A nanobody against an Lrp/AsnC ligand binding domain, swap by swap

The nanobody covered a surface of helices and loops where acidic and small polar side chains lay near a phenylalanine and other hydrophobic residues. That surface belonged to an Lrp/AsnC ligand binding domain-containing protein from a Candidatus Helarchaeota archaeon. All structures and binding outcomes here were computed, not measured.

Target sequence: MPVAFILVKAEPDVISTLVNDAMFINEVTEAYSIAGPWDIIVKVVCQRFENVAKVVTEQILKLTGIKETLTLMAFQSGVAKSHRTDACEEASKFEQENQITELYRLCRTCYNLKNCEYGSRVIVFGP

Starting nanobody: QVQLVESGGGLVQAGGSLRLSCAASGSDLSLYISGWYRQAPGKQRELVAAINTADLLLYADSVKGRFTLSRDNAKNTVYLQMNSLKPEDTAVYYCNVDRGTDYWGQGTQVTVSS

The two are predicted to dock like this:
């Protein structure tokens, strides 16, 4: 599926709200506040490349406080080999053995927390 | 500084309806992500429904089709219309507004009897 990254400049007082505002858009999978000349980066996943333009013009640009956007079309994704594979395998074992407390404890220290199948469940269901 | 006053909770029979209101003062709600969360005894607080600053809506899967969130900017109030209520909807319902910092109401009890 086509992926794009949208760089956003925004009014300073809305930056913290805008990352969450953007997550209401179905095609937006991730949003981050960032340092540098841009304030926010938004990841969009669409069925077709032409849908990216519609998401930007009809939805993203209508969010409160946006000054400027820059759309970066992505062609190829990599998968990080530095994932703690043993931790992910151990997480699978804890789940299979119904050791949910240990699963949550293991995943909280993973720096891939938000990008991992198990980590996303820790955010929603863990303490 | 935002202050939230919740109303509309109570006891209702299964299949019934309630309308929760959250009136805000101290700021314009149109600038905030607004919504409702709920917490049943012994459970984590969960999102019920939210509306962003561009009027886009999110609902928890468990309430889609039964609950409707709306915002009246003239009254600076957010409403949750709850229809076809079930005993599992029993919880304390909290109004939430967010503009980088979360503000919460005091909570209103909703009890659905079978």
């Amino acid at each position: 599926m086509p992926v794009a990254f949208i760089l956003v400049k925004a009014e300073p007082d809305v930056i913290s709200t805008l990352v969450n505002d953007a997550m209401f858009i179905n095609e937006v999978t991730e949003a981050y506040s960032i340092a540098g000349p841009w304030d926010i980066i938004v990841k969009v996943v669409c069925q077709r490349f032409e849908n990216v333009a519609k998401v930007v013009t009809e939805q993203i640009l209508k969010l409160t406080g946006i000054k400027e956007t820059l759309t970066l079309m992505a062609f190829q994704s990599g998968v990080a080999k530095s994932h703690r594979t043993d931790a992910c395998e151990e997480a699978s074992k804890f789940e299979q053995e119904n050791q949910i407390t240990e699963l949550y404890r293991l995943c909280r220290t993973c720096y891939n927390l938000k990008n991992c199948e198990y980590g996303s469940r820790v955010i929603v269901f863990g303490p | 500084q935002v202050q939230l006053v919740e109303s509309g909770g109570g006891l209702v029979q299964a299949g019934g309806s309630l309308r929760l209101s959250c009136a805000a003062s101290g700021s314009d709600l149109s600038l905030y992500i607004s919504g409702w969360y709920r917490q049943a005894p012994g459970k984590q607080r969960e999102l019920v429904a939210a509306i962003n600053t561009a009027d886009l809506l999110l609902y928890a899967d468990s309430v889609k089709g039964r609950f409707t969130l709306s915002r009246d900017n003239a009254k600076n109030t957010v409403y949750l219309q709850m229809n076809s209520l079930k005993p599992e909807d029993t919880a304390v319902y909290y109004c939430n507004v967010d503009r980088g910092t979360d503000y919460w109401g005091q909570g209103t009890q909703v009890t659905v009897s079978s």

Numbering runs sequentially along each chain, without an antibody scheme. Initially, the nanobody's second binding loop, CDR2, gathered Ala50, Asn52, Leu56 and Leu58 around target Phe24, while Asn52 and Thr53 hydrogen bonded to target Asp21. Ile33 in CDR1 lay against both target residues, and Arg99 in CDR3 formed a salt bridge with target Asp13. Each design was made from, and compared with, the incumbent, meaning the best nanobody so far.

Design 1 swapped threonine 53 to serine and leucine 56 to tyrosine, and its predicted interaction lost strength against the incumbent. Thr53 had hydrogen bonded to target Asp21 and Thr64, and Leu56 had rested on target Phe24. Serine lacks threonine's methyl and tyrosine adds bulk, so either might have spoiled the fit, but no reliable pose emerged to show it.

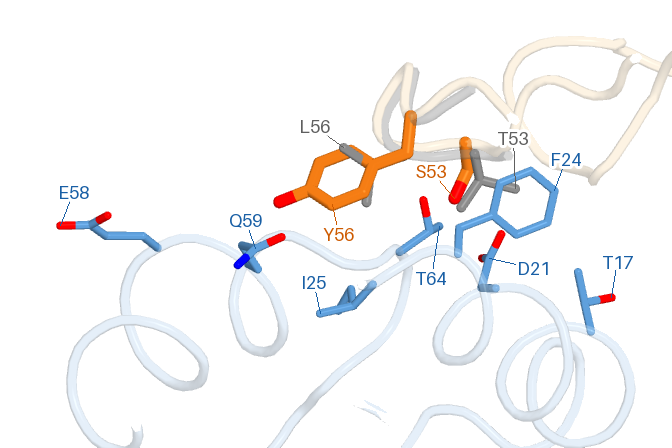
Threonine 53 to serine and leucine 56 to tyrosine, with old side chains gray, new ones orange, and target residues, including Asp21 and Phe24, blue. Throughout, dashed lines are the polar contacts of just the one model drawn; the text goes by what most predictions agree on, which may be fewer bonds.

Design 2, asparagine 52 to methionine and glycine 100 to asparagine, was modelled as a weaker binder. Asn52 had hydrogen bonded to the backbone of target Asp21, whereas Gly100 in CDR3 only grazed the target. The new contacts were uncertain, but methionine has no amide with which to replace that bond.

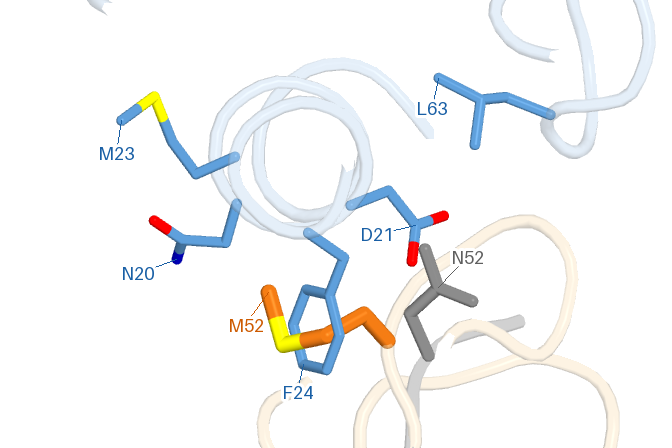
Asparagine 52 to methionine, near target Asp21 and Phe24.

Design 3 combined asparagine 52 to arginine, threonine 53 to arginine and leucine 56 to phenylalanine, for a loss in predicted affinity. It could not be placed with confidence. Although arginine complements the charge of target Asp21, such long side chains probably fitted poorly where short ones had hydrogen bonded.

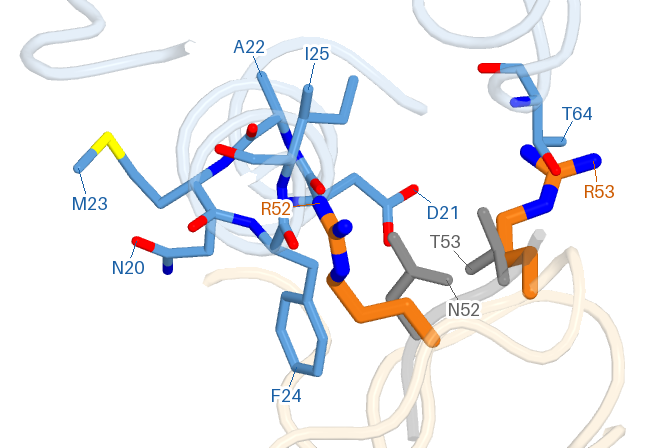
Asparagine 52 and threonine 53 each to arginine, near target Asp21, Phe24 and Thr64.

With threonine 53 to asparagine and leucine 58 to asparagine, design 4 had a looser computed hold than the incumbent. Its pose was unresolved. Asparagine may have misplaced the hydrogen bonding groups facing target Asp21, or offered target Phe24 less hydrocarbon than Leu58 had.

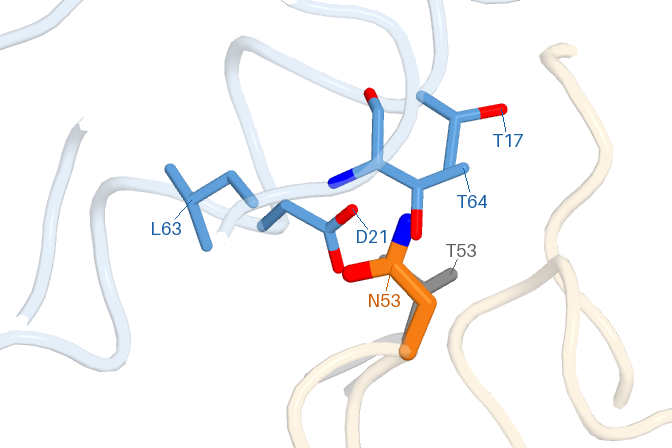
Threonine 53 to asparagine, near target Asp21 and Thr64.

For design 5, leucine 57 to tryptophan, leucine 58 to valine and glycine 100 to alanine, binding was expected to fall. Of the original residues, only Leu58 had made substantial contact, with target Phe24. Valine's shorter reach was one possible cause, though no dependable structure supported it.

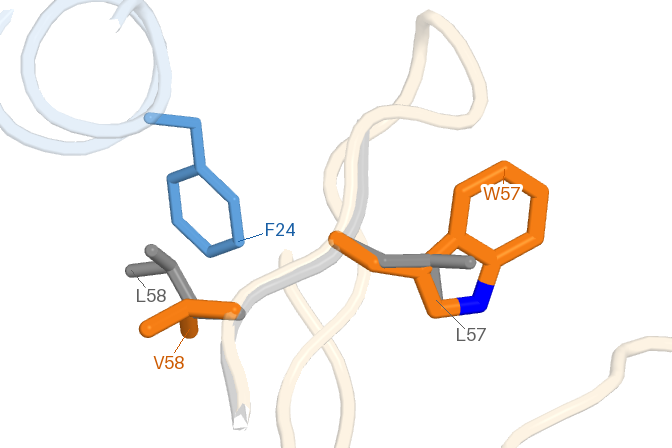
Leucine 57 to tryptophan and leucine 58 to valine, beside target Phe24.

Design 6, isoleucine 51 to leucine and arginine 99 to lysine, was predicted to bind about as well as the incumbent, which stayed. Position 51 still just brushed target Phe24. Lys99 gave up the salt bridge to target Asp13 and skimmed Ser16 and Thr17, while binder Leu56 gained contact with target Ile25. The bridge seemed dispensable, or its loss was offset.

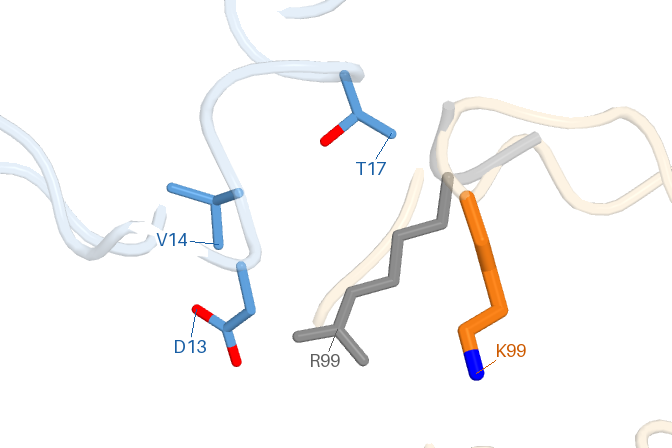
Arginine 99 to lysine, near target Asp13 and Thr17.

Design 7 swapped asparagine 52 to glycine, leucine 57 to isoleucine and leucine 58 to serine, and the modelled interaction lost strength. No trustworthy pose resulted. The swaps removed both the amide that had bonded to target Asp21 and much of the cover over Phe24, either a plausible cost.

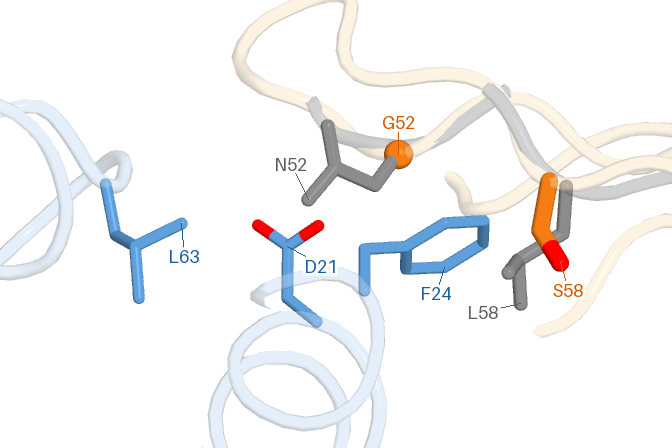
Asparagine 52 to glycine and leucine 58 to serine, near target Asp21 and Phe24.

Design 8, leucine 56 to alanine and leucine 58 to tyrosine, was a weaker binder in the prediction. Both leucines had leaned on target Phe24. The new arrangement was unclear, but a ring at one position apparently did not make up for a shortened side chain at the other.

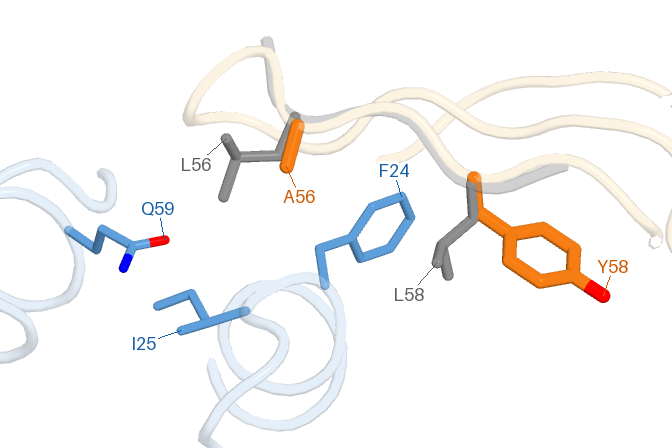
Leucine 56 to alanine and leucine 58 to tyrosine, near target Phe24 and Ile25.

Design 9 paired leucine 31 to arginine with isoleucine 33 to valine, for a large gain in predicted affinity, and became the incumbent. Leu31 in CDR1 had made no steady contact, whereas Arg31 formed salt bridges with target Glu11 and Asp13 and lay against Thr64. The smaller Val33 kept target Asp21 and Phe24 but released Thr17 and Asn20. Binder Ala54 and Leu56 gained contact with target Lys62 and Ile25, respectively, while binder Asn52 lost packing against target Asp21 and binder Thr53 lost a hydrogen bond to target Thr64. Placing a positive charge by the acidic pair was the likeliest benefit, although neither swap was tested alone.

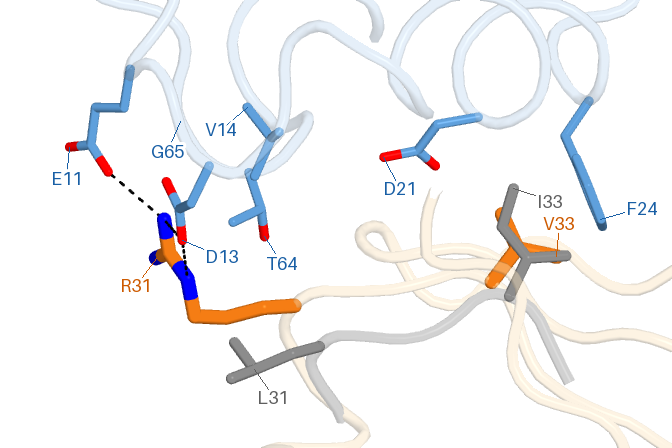
Leucine 31 to arginine and isoleucine 33 to valine, near target Glu11, Asp13, Asp21 and Phe24.

With isoleucine 51 to asparagine, leucine 56 to valine and leucine 58 to histidine, design 10 had a far looser predicted hold. Its position on the target was uncertain. Smaller or more polar side chains probably eroded the hydrophobic contact with target Phe24 and Ile25.

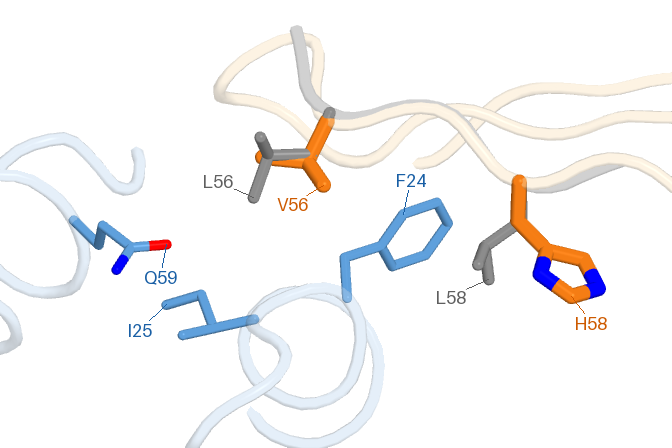
Leucine 56 to valine and leucine 58 to histidine, near target Phe24 and Ile25.

For design 11, leucine 58 to lysine and aspartate 102 to glutamine, binding was expected to rise, and both swaps were kept. Lys58 lay against target Phe24 as leucine had, presumably using its hydrocarbon stem. Position 102 in CDR3 made no lasting contact before or after. The contacts did not explain the gain, though a more positive nanobody might have suited the site's acidic residues.

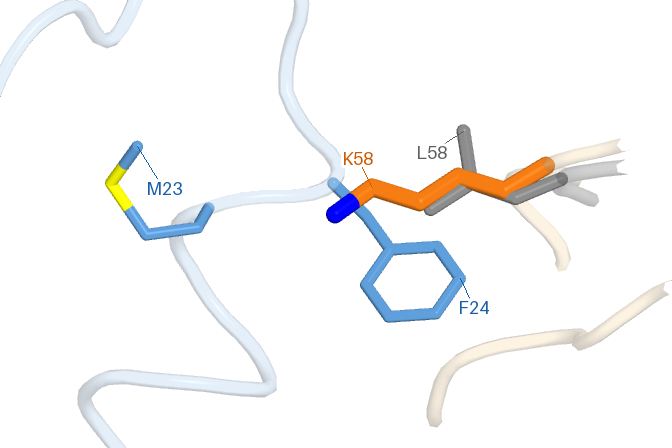
Leucine 58 to lysine, beside target Met23 and Phe24.

Design 12, arginine 31 to leucine and lysine 58 to leucine, was predicted to bind far worse than the incumbent. It had no reliable pose. Since Leu58 had been tolerated in design 9, losing the salt bridges to target Glu11 and Asp13 probably mattered more.

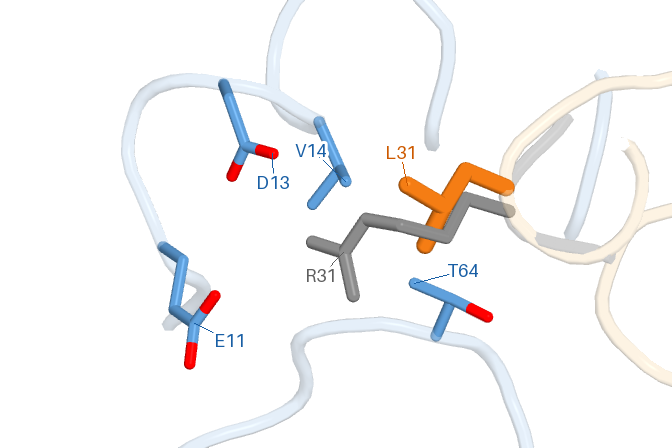
Arginine 31 to leucine, near target Glu11, Asp13 and Thr64.

Design 13 swapped tyrosine 32 to arginine and threonine 53 to valine, and its computed interaction lost much strength. Tyr32 had only grazed the target, but Thr53 had hydrogen bonded to target Asp21 and the backbone of Thr64. Valine has threonine's shape without its hydroxyl, a plausible cause, though the new contacts could not be established.

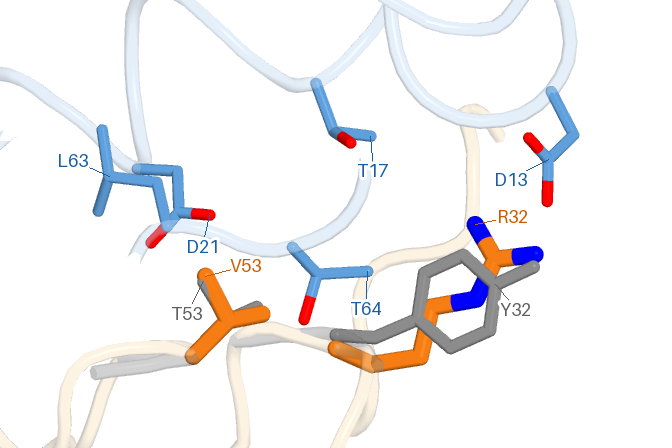
Tyrosine 32 to arginine and threonine 53 to valine, near target Asp13, Asp21 and Thr64.

Design 14, tyrosine 32 to tryptophan, valine 33 to leucine and asparagine 52 to glutamine, was modelled as a much weaker binder. Its pose was doubtful. Val33 and Asn52 had both met target Asp21 and Phe24, and larger residues may have crowded that junction.

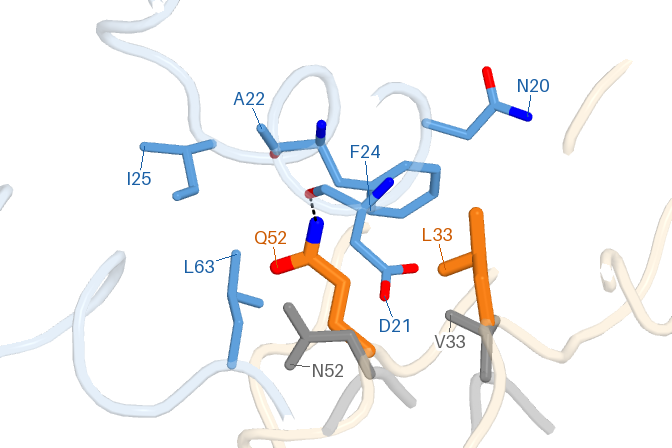
Valine 33 to leucine and asparagine 52 to glutamine, near target Asp21 and Phe24.

Design 15 paired asparagine 52 to glutamine with threonine 53 to serine, for a large loss in predicted affinity. The amide and hydroxyl that had faced target Asp21 both survived, yet no convincing pose emerged. This suggested that length and shape mattered as well as the chemical groups.

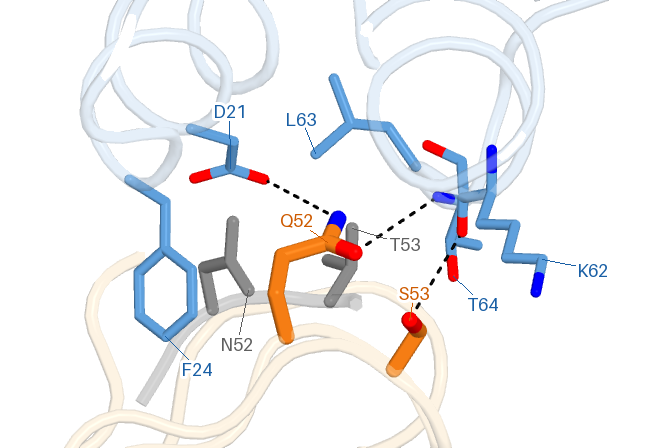
Asparagine 52 to glutamine and threonine 53 to serine, near target Asp21 and Thr64.

With isoleucine 51 to serine and threonine 53 to isoleucine, design 16 had a much looser modelled hold. Its contacts were uncertain, but isoleucine had no hydroxyl to offer target Asp21 or Thr64. Ile51 had scarcely met the target, so serine there may instead have unsettled the loop.

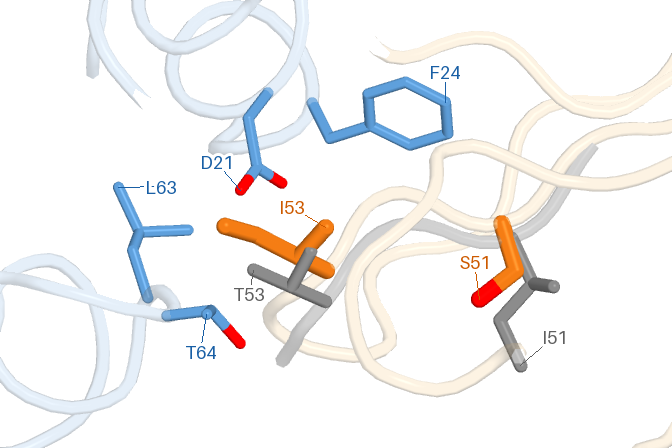
Isoleucine 51 to serine and threonine 53 to isoleucine, near target Asp21, Phe24 and Thr64.

For design 17, asparagine 52 to lysine and arginine 99 to glutamate, binding was expected to fall. The nanobody adopted a different pose, with Lys52 hydrogen bonding to the backbone of target Met23, Ile25 and Val28 in place of Asp21. Arg99, by then only brushing target Ser16 and Thr17, gave way to a glutamate that grazed target Asn26. The new bonds apparently did not repay the loss of the old arrangement.

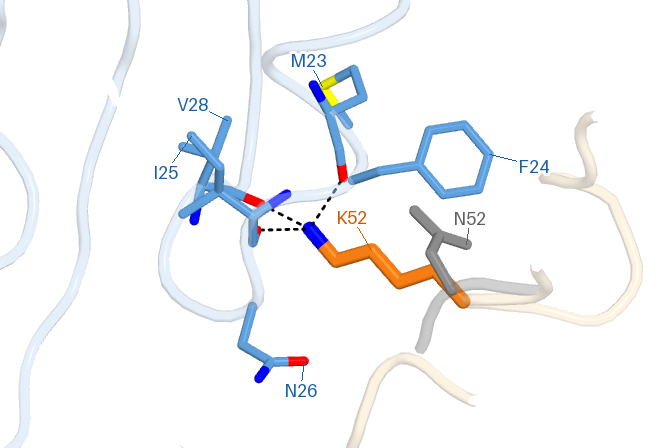
Asparagine 52 to lysine, near target Met23, Ile25 and Val28.

Design 18, aspartate 28 to isoleucine, leucine 57 to isoleucine and arginine 99 to alanine, was predicted to bind better than the incumbent and replaced it. Position 28 still had no steady contact, and positions 57 and 99 remained marginal. Binder Tyr32, however, gained a hydrogen bond to the backbone of target Asp13 and settled against Thr17. The benefit may have been indirect, and no single swap could be credited.

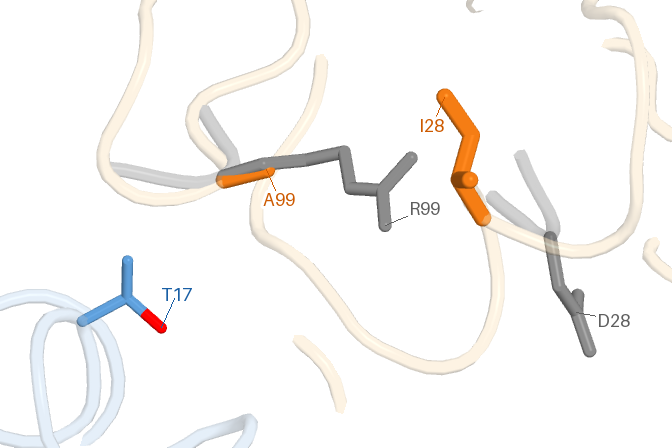
Aspartate 28 to isoleucine and arginine 99 to alanine, with target Thr17.

Design 18 was the best overall, predicted to bind far better than the start, with moderate confidence in its interface. Its accumulated swaps gave Ile28, Arg31, Val33, Ile57, Lys58, Ala99 and Gln102.

Final nanobody: QVQLVESGGGLVQAGGSLRLSCAASGSILSRYVSGWYRQAPGKQRELVAAINTADLIKYADSVKGRFTLSRDNAKNTVYLQMNSLKPEDTAVYYCNVDAGTQYWGQGTQVTVSS

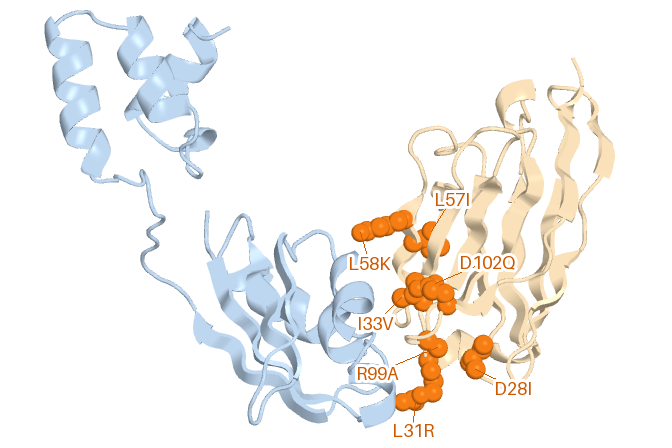
The final complex, with the target pale blue, the nanobody pale orange and side chains differing from the start as orange spheres.

Although swaps always came in groups, the predictions favored a nanobody anchored through CDR1 and CDR2. They favored arginine at 31, facing target Glu11 and Asp13, and the short polar pair Asn52 and Thr53 at target Asp21. Around target Phe24 they favored compact Val33 and Ala50, leucine at 56, and a long aliphatic stretch at 58, from lysine or leucine. Tyr32 added contact at the edge, while position 99 needed no charge. The changes to avoid, by these predictions, were removing Arg31, shortening the side chains at 56 or 58 or giving them rings, and replacing Asn52 or Thr53, even with close chemical relatives.